The target is invertebrate-type lysozyme 3 from Caenorhabditis elegans: DCLHCICMRESGCKPIGCNMDVGSLSCGYYQIKLPYYEDCGQPTKKSGETTEAAWKRCANDLSCATTCVENYYNRYKSQCAGTGQGACEVMARNHNGGPQGCKHSGTLGYWNGIKSCCGCS

The starting antibody Fv, its heavy (HC) and light (LC) chains each numbered sequentially: VH: QLQLQESGPGLVKPSETLTLTCTVSGGSVNSPGYEWVWIRQPPGKGLEWIGHIEFGGITQYNPSLKSRVTVSVDTSKNQFSLKLNSVAATDTALYYCARRHLKQGYYVFNIWGQGTLVTVSS VL: QSALTQPASVSGSPGQSITISCTGTSSDIGDDDTVSWYQQHPGKAPELMIYKVSKRLSGVSDRFSGSKSGNTASLTISGLQAEDEADYYCSSPAVDVPRVFGGGTKLTVL

The two are predicted to dock like this:
């Protein structure tokens, strides 16, 4: 399944905490950075909680992190409509390369890895 | 911190197989989210990407070398390796191992070994 | 698969500014911010300096700056110093082969 393969590629699908990753932290199951969490609608953020605390907790909870990845996909998939790509390709490439990742040749290596893992489109 | 060190023969005869090993210390070769990469540099020439292996055993290779090259991982020894078959004088180069990550526009080779010179000569 | 083109050499005098170009296709450079730059002193491994076109790695002097225009990325070194003499490589991911190095540029400080 597409989400599982992304999870595996990013962390072995484990709550691996936060790691410094070329000048910023990447956290949890999907190795989410803070701006990504903000773009995905900040799922499970509590009243009075800092965005940073909510992000770290969400990234290390599989259900929350998966919701964030799905929200990010839904937010930016329309920018990929003209490409002819399937949902998994858009999801993986935008996860890897940002809102325009599906258009960047630099995300194709990442996508080929995900495609090999799940056989998805 | 995380360090990479190449090892292997400095001299290989033509038509033989070159095998190089990169030992990872201060981290795990079995870490998802990274590519474990071989790059070479012939004397006086530029950098040439050879190939890499990532978590799950997925490999990619330079098309010009694909028929002769294999990259593999040994997680029990915390190493990854390069095998280059049927070497010729044109394979003489400094060989580097490197770690790359490829996420969210951070497409960089941020950790390199010191390099090991391999000479192909009779 | 397209190659990233760099001039073979550039030179400048101490205190001057110089620019090293890296030209590819829209898919290599123009469409996204994935270019990185590496400095390689003689006898040493390359070292990452600039990523995402214009972001300096911590510890890299602000004399080094990156930019792009169209399908050309540029590394600019201001206030040129003797220790800047090195080989410089650009890199960008490519289809079916993640990452392509440019041919390299030898910088000579006169």
């Amino acid at each position: 399944d597409c989400l599982h393969c992304i999870c595996m590629r990013e962390s072995g699908c484990k709550p691996i905490g936060c790691n410094m990753d070329v000048g910023s932290l990447s956290c949890g199951y999907y190795q989410i950075k803070l701006p990504y969490y903000e773009d995905c609608g900040q799922p499970t953020k509590k009243s009075g909680e800092t965005t940073e605390a909510a992000w770290k907790r969400c990234a290390n909870d599989l259900s929350c992190a998966t919701t964030c990845v799905e929200n990010y996909y839904n937010r930016y998939k329309s920018q990929c409509a003209g490409t002819g790509q399937g949902a998994c390709e858009v999801m993986a490439r935008n996860h890897n390369g940002g809102p325009q990742g599906c258009k960047h040749s630099g995300t194709l290596g990442y996508w080929n890895g995900i495609k090999s893992c799940c056989g998805c489109s | 911190q995380l360090q990479l060190q190449e090892s292997g023969p400095g001299l290989v005869k033509p038509s033989e197989t070159l095998t190089l090993t990169c030992t990872v210390s201060g981290g795990s070769v079995n870490s998802p989210g990274y590519e474990w990469v071989w790059i070479r540099q012939p004397p006086g020439k530029g950098l040439e990407w050879i190939g890499h292996i990532e978590f799950g055993g997925i490999t990619q290779y330079n098309p010009s070398l694909k028929s002769r090259v294999t990259v593999s991982v040994d997680t029990s020894k915390n190493q990854f390796s390069l095998k280059l078959n049927s070497v010729a004088a044109t394979d003489t180069a400094l060989y580097y191992c490197a770690r790359r990550h490829l996420k969210q526009g951070y497409y960089v080779f941020n950790i390199w070994g010191q390099g090991t010179l391999v000479t192909v000569s009779s | 698969q397209s190659a990233l083109t760099q001039p073979a050499s550039v030179s400048g005098s101490p205190g001057q500014s110089i620019t090293i170009s890296c030209t590819g296709t829209s898919s290599d450079i123009g469409d996204d911010d994935t270019v990185s730059w590496y400095q390689q002193h003689p006898g040493k491994a390359p070292e990452l300096m600039i990523y995402k076109v214009s972001k300096r790695l911590s510890g890299v002097s602000d004399r080094f700056s990156g930019s792009k225009s169209g399908n050309t990325a540029s590394l600019t070194i201001s206030g040129l110093q003797a220790e800047d003499e090195a080989d410089y490589y650009c890199s960008s991911p490519a289809v079916d082969v993640p990452r392509v190095f440019g041919g390299g540029t030898k910088l000579t400080v006169l």

All structures here are computed models, so the outcomes are predictions rather than measurements.

Problem: HC Pro32 rests on target Ser11, and the HC Leu102 backbone hydrogen-bonds to target Asn96. What happens on swapping HC proline 32 to arginine and HC leucine 102 to histidine?

Solution: The variant scores far above the start and becomes the running best. Arginine lies along target Arg9, Glu10 and Ser11 and bonds to the Met8 backbone. Histidine adds hydrogen bonds to target Asn96 and the Gly106 backbone. Either polar side chain could explain the gain.

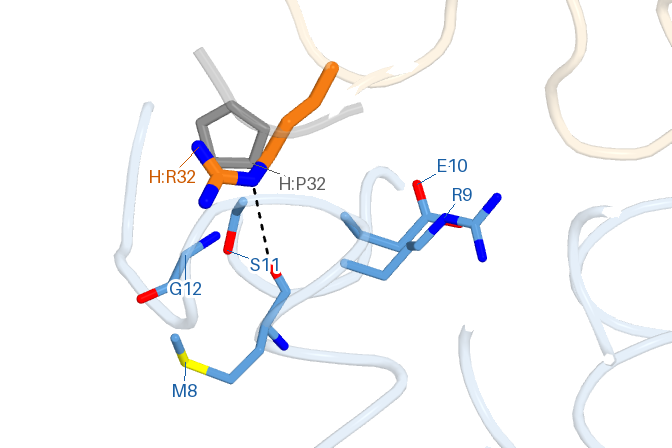
HC proline 32 (gray) to arginine (orange), beside target Met8 through Gly12 (blue). Only one of the repeated predictions is pictured each time, with dashes for its possible hydrogen bonds; the text goes by what most predictions agree on, which may be fewer bonds.

Problem: Try HC phenylalanine 55 to tyrosine, HC glutamine 60 to glutamate, LC aspartate 32 to phenylalanine and LC valine 95 to threonine. The old HC residues make little contact, while the LC pair bond to target His104 and Ser105. What follows?

Solution: It scores far below the running best. No reliable pose emerges, so contacts cannot explain why.

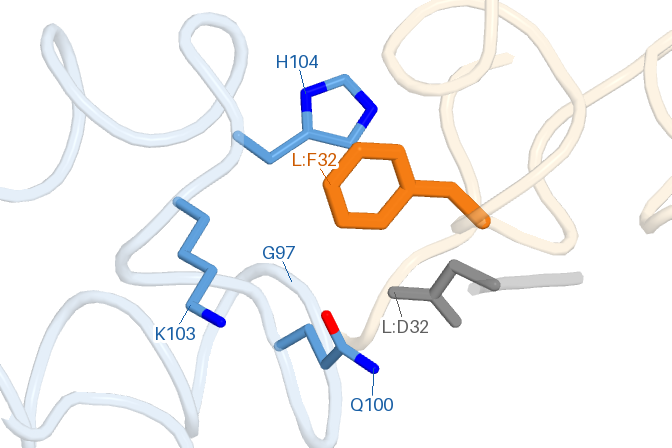
LC aspartate 32 to phenylalanine, near target Gln100 and His104.

Problem: Combine the same HC 60 and LC 32 swaps with HC glycine 56 to aspartate and HC asparagine 110 to aspartate. The glycine has no steady partner, and the asparagine bonds to target Asp21. Above or below?

Solution: Below the running best. HC Asp56 gains a salt bridge to target Arg9, but target Asp21 loses several partners, perhaps repelled by HC Asp110. LC Phe32 packs against target His104 without the old hydrogen bond.

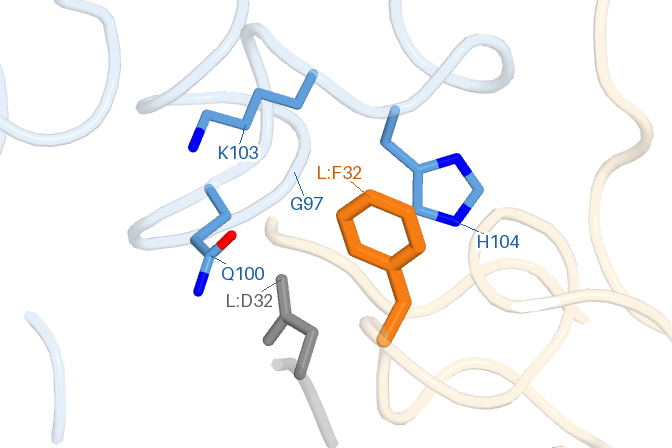
LC aspartate 32 to phenylalanine, with target Gln100, Lys103 and His104.

Problem: HC Tyr106 lies against target Ser24 and Lys33. How does HC tyrosine 106 to glutamate fare alongside HC phenylalanine 55 to tyrosine?

Solution: The pair scores below the running best. Glutamate forms a salt bridge with target Lys33, but HC Arg32 lets go of target Met8 and Ser11, which may cost more.

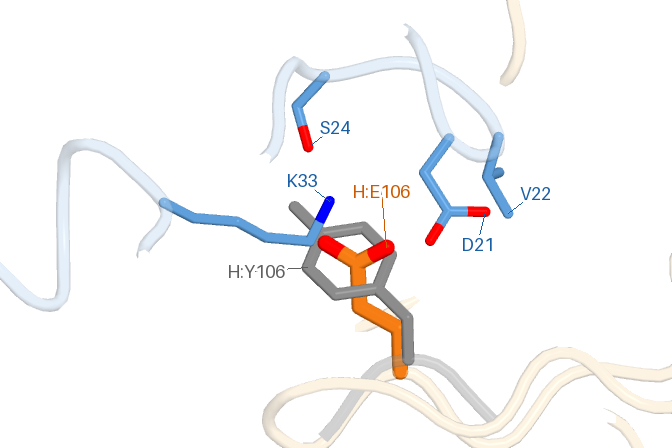
HC tyrosine 106 to glutamate, near target Ser24 and Lys33.

Problem: What if HC tyrosine 106 to glutamate comes instead with LC aspartate 31 to glycine, removing a side chain beside target Gln100?

Solution: Again the variant scores below the running best. The bridge to target Lys33 forms, and the glycine backbone bonds to target Gln100. However, HC Tyr34, Arg99 and His101 lose contacts with target Asp21, a plausible cause.

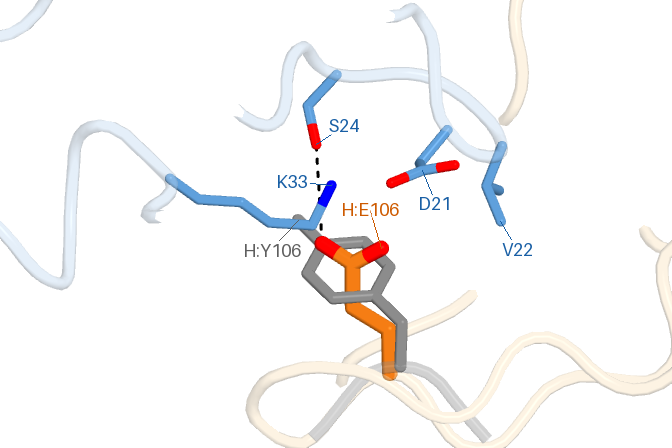
HC tyrosine 106 to glutamate, with target Asp21, Ser24 and Lys33.

Problem: HC Glu54 pairs with target Arg9, HC His102 bonds to target Asn96, and LC Ala94 touches target His104. What about HC glutamate 54 to asparagine, HC histidine 102 to leucine, HC tyrosine 106 to glutamate and LC alanine 94 to serine?

Solution: It scores about level with the running best, which stays. The salt bridge gained at target Lys33 may offset the one lost at Arg9, while leucine keeps the backbone bond to target Asn96.

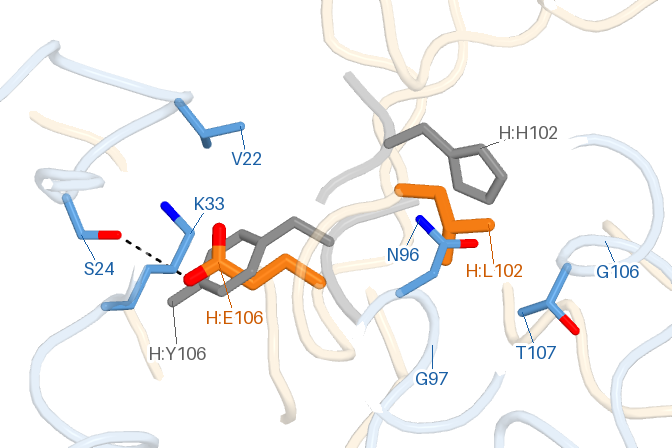
HC histidine 102 to leucine and tyrosine 106 to glutamate, near target Asn96 and Lys33.

Problem: Take HC arginine 99 to asparagine, HC histidine 102 to threonine, LC tyrosine 51 to methionine and LC aspartate 96 to asparagine. The originals engage target Asp21, Asn96, Val22 and Ser105, respectively. Where does this land?

Solution: Far below the running best, with no dependable placement. Removing the positive charge facing target Asp21 is one suspect.

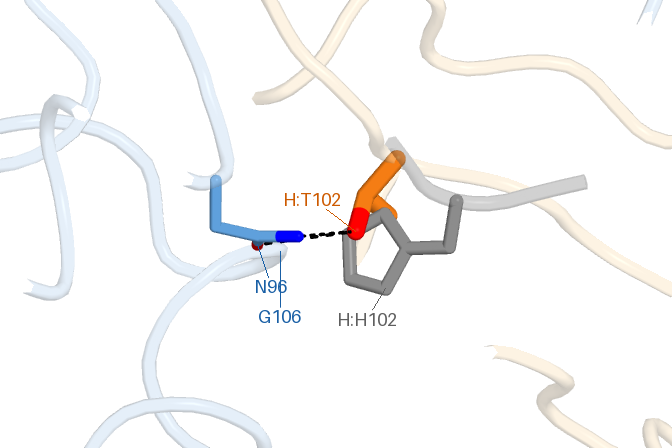
HC histidine 102 to threonine, near target Asn96 and Gly106.

Problem: Consider HC arginine 32 to asparagine, HC asparagine 110 to arginine, LC aspartate 31 to tyrosine and LC proline 93 to threonine. The originals meet target Met8, Asp21, Gln100 and Gly106, respectively. What results?

Solution: The set scores far below the running best. Its pose is too uncertain to blame any one swap.

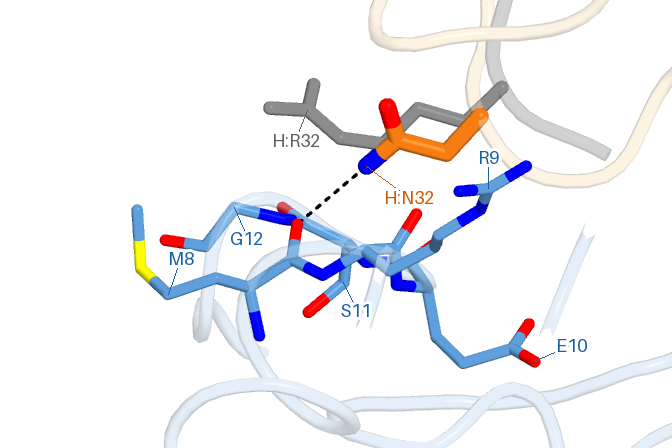
HC arginine 32 to asparagine, beside target Met8 through Gly12.

Problem: HC His101 contacts target Asp21 and Val22, and LC Asp31 touches target Gln100. What of HC histidine 101 to tyrosine and LC aspartate 31 to leucine, plus HC glycine 56 to aspartate and HC glutamine 60 to glutamate?

Solution: This scores above the running best, and all four swaps carry forward. The longer tyrosine hydrogen-bonds to target Ser26 and Lys33, leucine covers target Gln100, Lys103 and His104, and aspartate pairs with target Arg9. Both acidic swaps also appear in losing company, so tyrosine or leucine may make the difference.

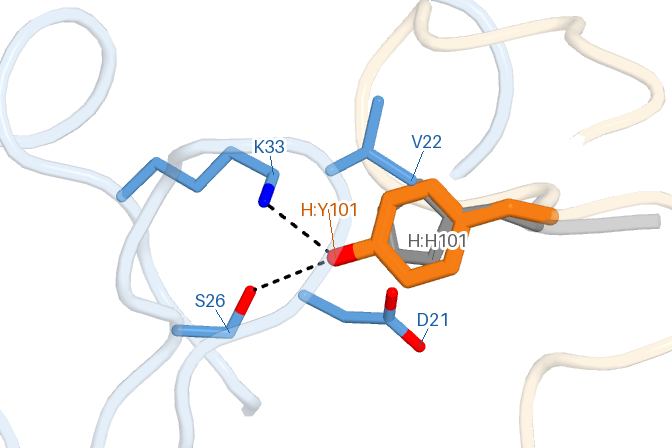
HC histidine 101 to tyrosine, among target Asp21, Val22, Ser26 and Lys33.

Problem: LC Asp32 bonds to target His104, and the LC Ala94 and Val95 backbones bond to target Ser105. How do LC aspartate 32 to phenylalanine, alanine 94 to serine and valine 95 to threonine fare?

Solution: Together they score below the running best. Those hydrogen bonds give way to packing or glancing contact, probably a poor trade on this polar patch.

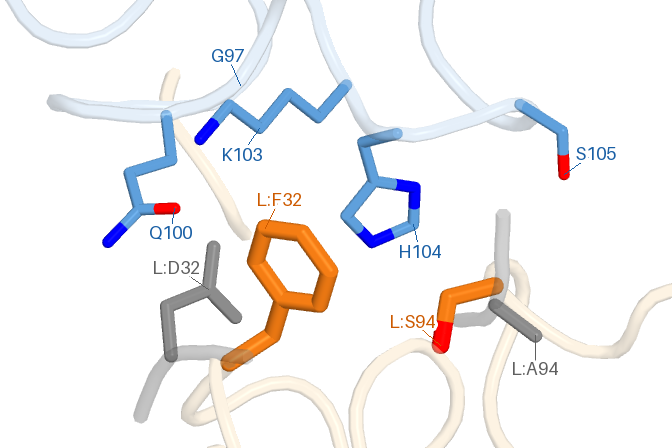
LC aspartate 32 to phenylalanine and alanine 94 to serine, near target His104 and Ser105.

Problem: Now swap HC phenylalanine 55 to alanine, HC asparagine 110 to leucine, LC alanine 94 to tyrosine and LC proline 98 to asparagine. The originals contact target Arg9, Asp21, Ser105 and Gly106, respectively. Which way does it go?

Solution: It falls below the running best. HC Ala55 and LC Asn98 lose steady contact, and target Asp21 loses its bonds to HC positions 99 and 110, all plausible costs.

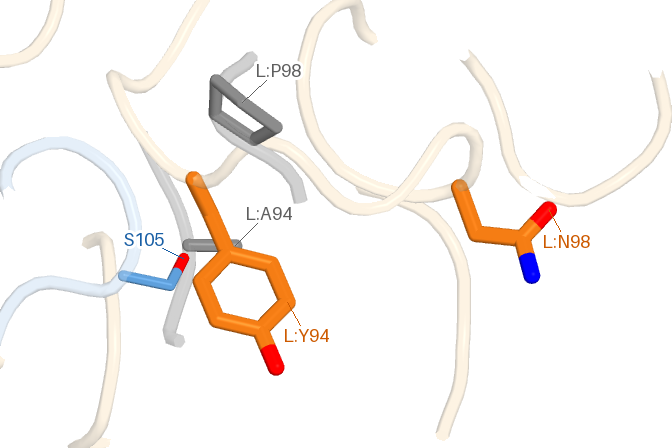
LC alanine 94 to tyrosine and proline 98 to asparagine, with target Ser105 and the old binder overlaid on the new pose.

Problem: HC Arg32 bonds to the target backbone at Met8 and Arg9, and HC Phe55 leans on that Arg9. What about HC arginine 32 to leucine with HC phenylalanine 55 to tryptophan?

Solution: The variant scores below the running best. Packing persists at both positions, but leucine's side chain cannot donate hydrogen bonds, the likely loss.

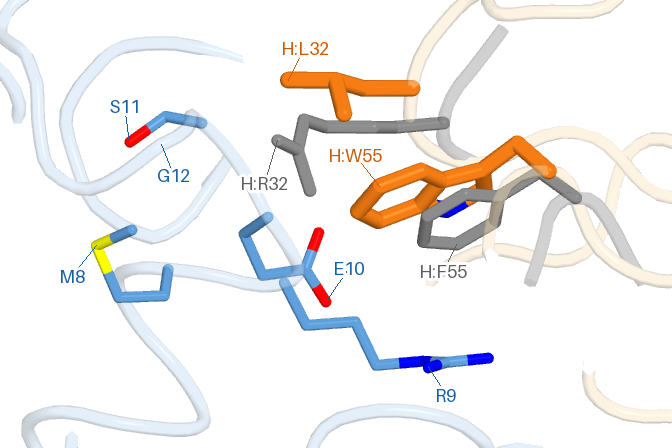
HC arginine 32 to leucine and phenylalanine 55 to tryptophan, near target Met8, Arg9 and Ser11.

Problem: Revisit those sites with HC arginine 32 to proline and HC phenylalanine 55 to leucine. Add HC valine 108 to isoleucine, against target Val22, and LC valine 95 to glutamate, at target Ser105. What happens?

Solution: This too scores below the running best. Isoleucine keeps the valine's contact, but the arginine's hydrogen bonds vanish, as do the salt bridges to target Arg9, suggesting a looser hold there.

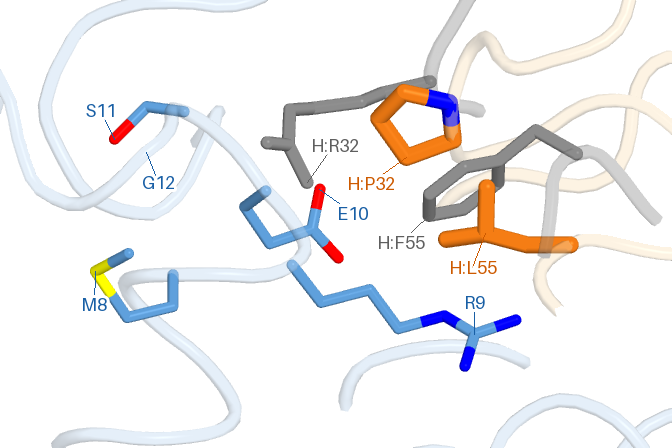
HC arginine 32 to proline and phenylalanine 55 to leucine, beside target Met8 through Gly12.

Problem: HC Phe55 now touches target Arg9, and HC Tyr106 touches target Val22, Ser24 and Lys33. How do HC phenylalanine 55 to tyrosine and HC tyrosine 106 to glutamate fare in this setting?

Solution: They score below the running best. Glutamate bridges to target Lys33, but HC Tyr34 releases target Asp21, possibly outweighing that gain.

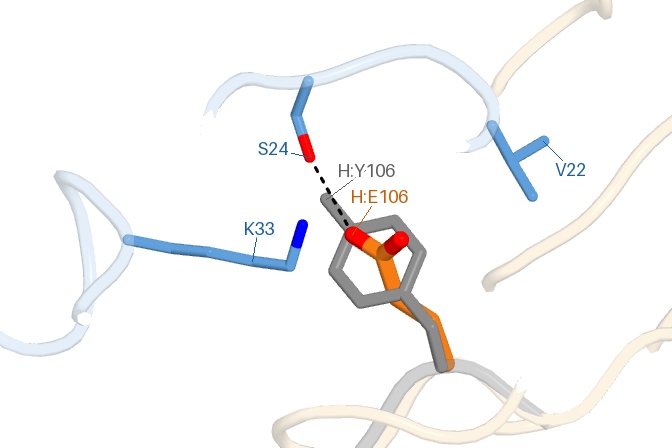
HC tyrosine 106 to glutamate, near target Val22, Ser24 and Lys33.

Problem: Repeat those two swaps and add LC valine 95 to threonine, where the backbone bonds to target Ser105. Above or below?

Solution: Above the running best, so all three carry forward. Glutamate engages target Ser24 and Lys33, threonine keeps a backbone bond to target Ser105, and LC Pro93 regains one to target Gly106. Threonine tips the balance in this background, perhaps by repositioning its loop, since it gains no contact itself.

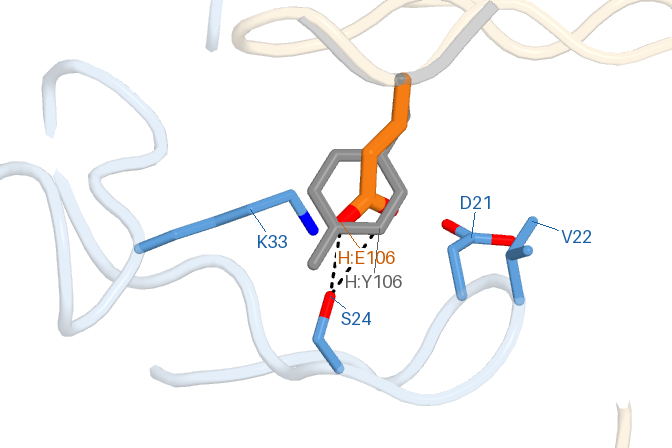
HC tyrosine 106 to glutamate, among target Asp21, Val22, Ser24 and Lys33.

Problem: What about HC asparagine 110 to methionine, LC alanine 94 to tyrosine and LC threonine 95 to asparagine, where the originals contact target Val22, His104 and Ser105, respectively?

Solution: The variant roughly ties the running best and is not kept. Tyrosine spreads over target His104 and Ser105, perhaps balancing the contact lost at the other two positions.

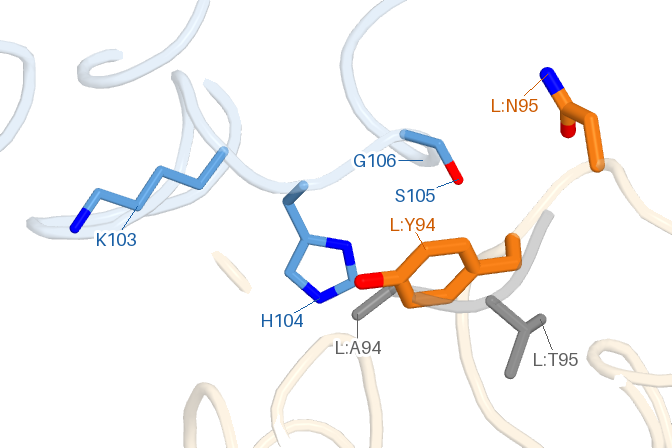
LC alanine 94 to tyrosine and threonine 95 to asparagine near target His104 and Ser105, with the old binder overlaid on the new pose.

Problem: Suppose we revert HC arginine 32 to proline, HC glutamate 106 to tyrosine and LC leucine 31 to aspartate. The current residues reach target Met8, Lys33 and His104, respectively. What follows?

Solution: The reversion scores below the running best. The target loses the Met8 hydrogen bond, the Lys33 salt bridge and leucine's packing on Lys103 and His104, any of which could matter.

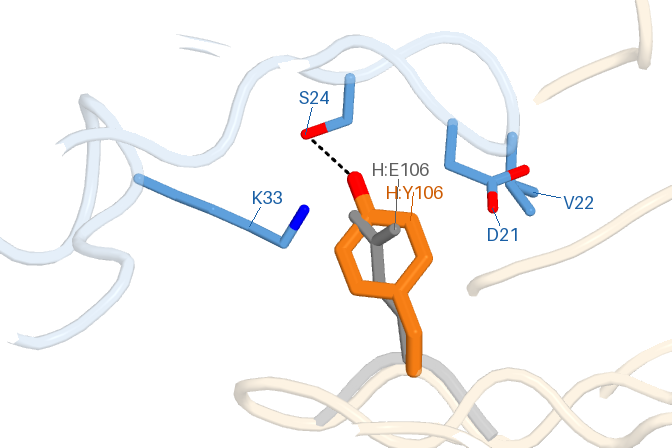
HC glutamate 106 to tyrosine, near target Val22, Ser24 and Lys33.

The overall best carries HC Arg32, Tyr55, Asp56, Glu60, Tyr101, His102 and Glu106 with LC Leu31 and Thr95, and scores far above the start: VH: QLQLQESGPGLVKPSETLTLTCTVSGGSVNSRGYEWVWIRQPPGKGLEWIGHIEYDGITEYNPSLKSRVTVSVDTSKNQFSLKLNSVAATDTALYYCARRYHKQGEYVFNIWGQGTLVTVSS VL: QSALTQPASVSGSPGQSITISCTGTSSDIGLDDTVSWYQQHPGKAPELMIYKVSKRLSGVSDRFSGSKSGNTASLTISGLQAEDEADYYCSSPATDVPRVFGGGTKLTVL

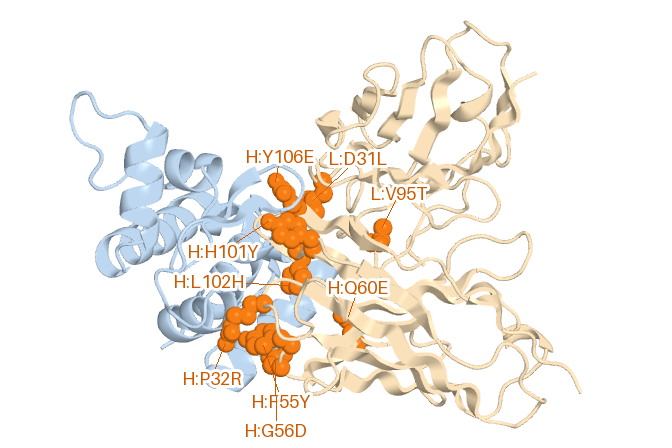
The final complex, target pale blue and binder pale orange, with changed side chains as orange spheres.

What does this target want? The predictions favor complementary charges: HC Glu54 and Asp56 at target Arg9, HC Arg99 at target Asp21 and, only in suitable company, HC Glu106 at target Lys33. They also favor a long hydrogen-bond donor at HC 32 and polar rings at HC 101 and 102. HC Gln104 and Tyr107 help hold target Asn96, while LC Leu31 packs against target His104 and LC Asp32 bonds to it.

The predictions lean against replacing HC Arg32, putting phenylalanine at LC 32 or stripping partners from target Asp21, though each lesson comes from combined swaps. A new salt bridge is no guarantee of a gain when established contacts give way elsewhere.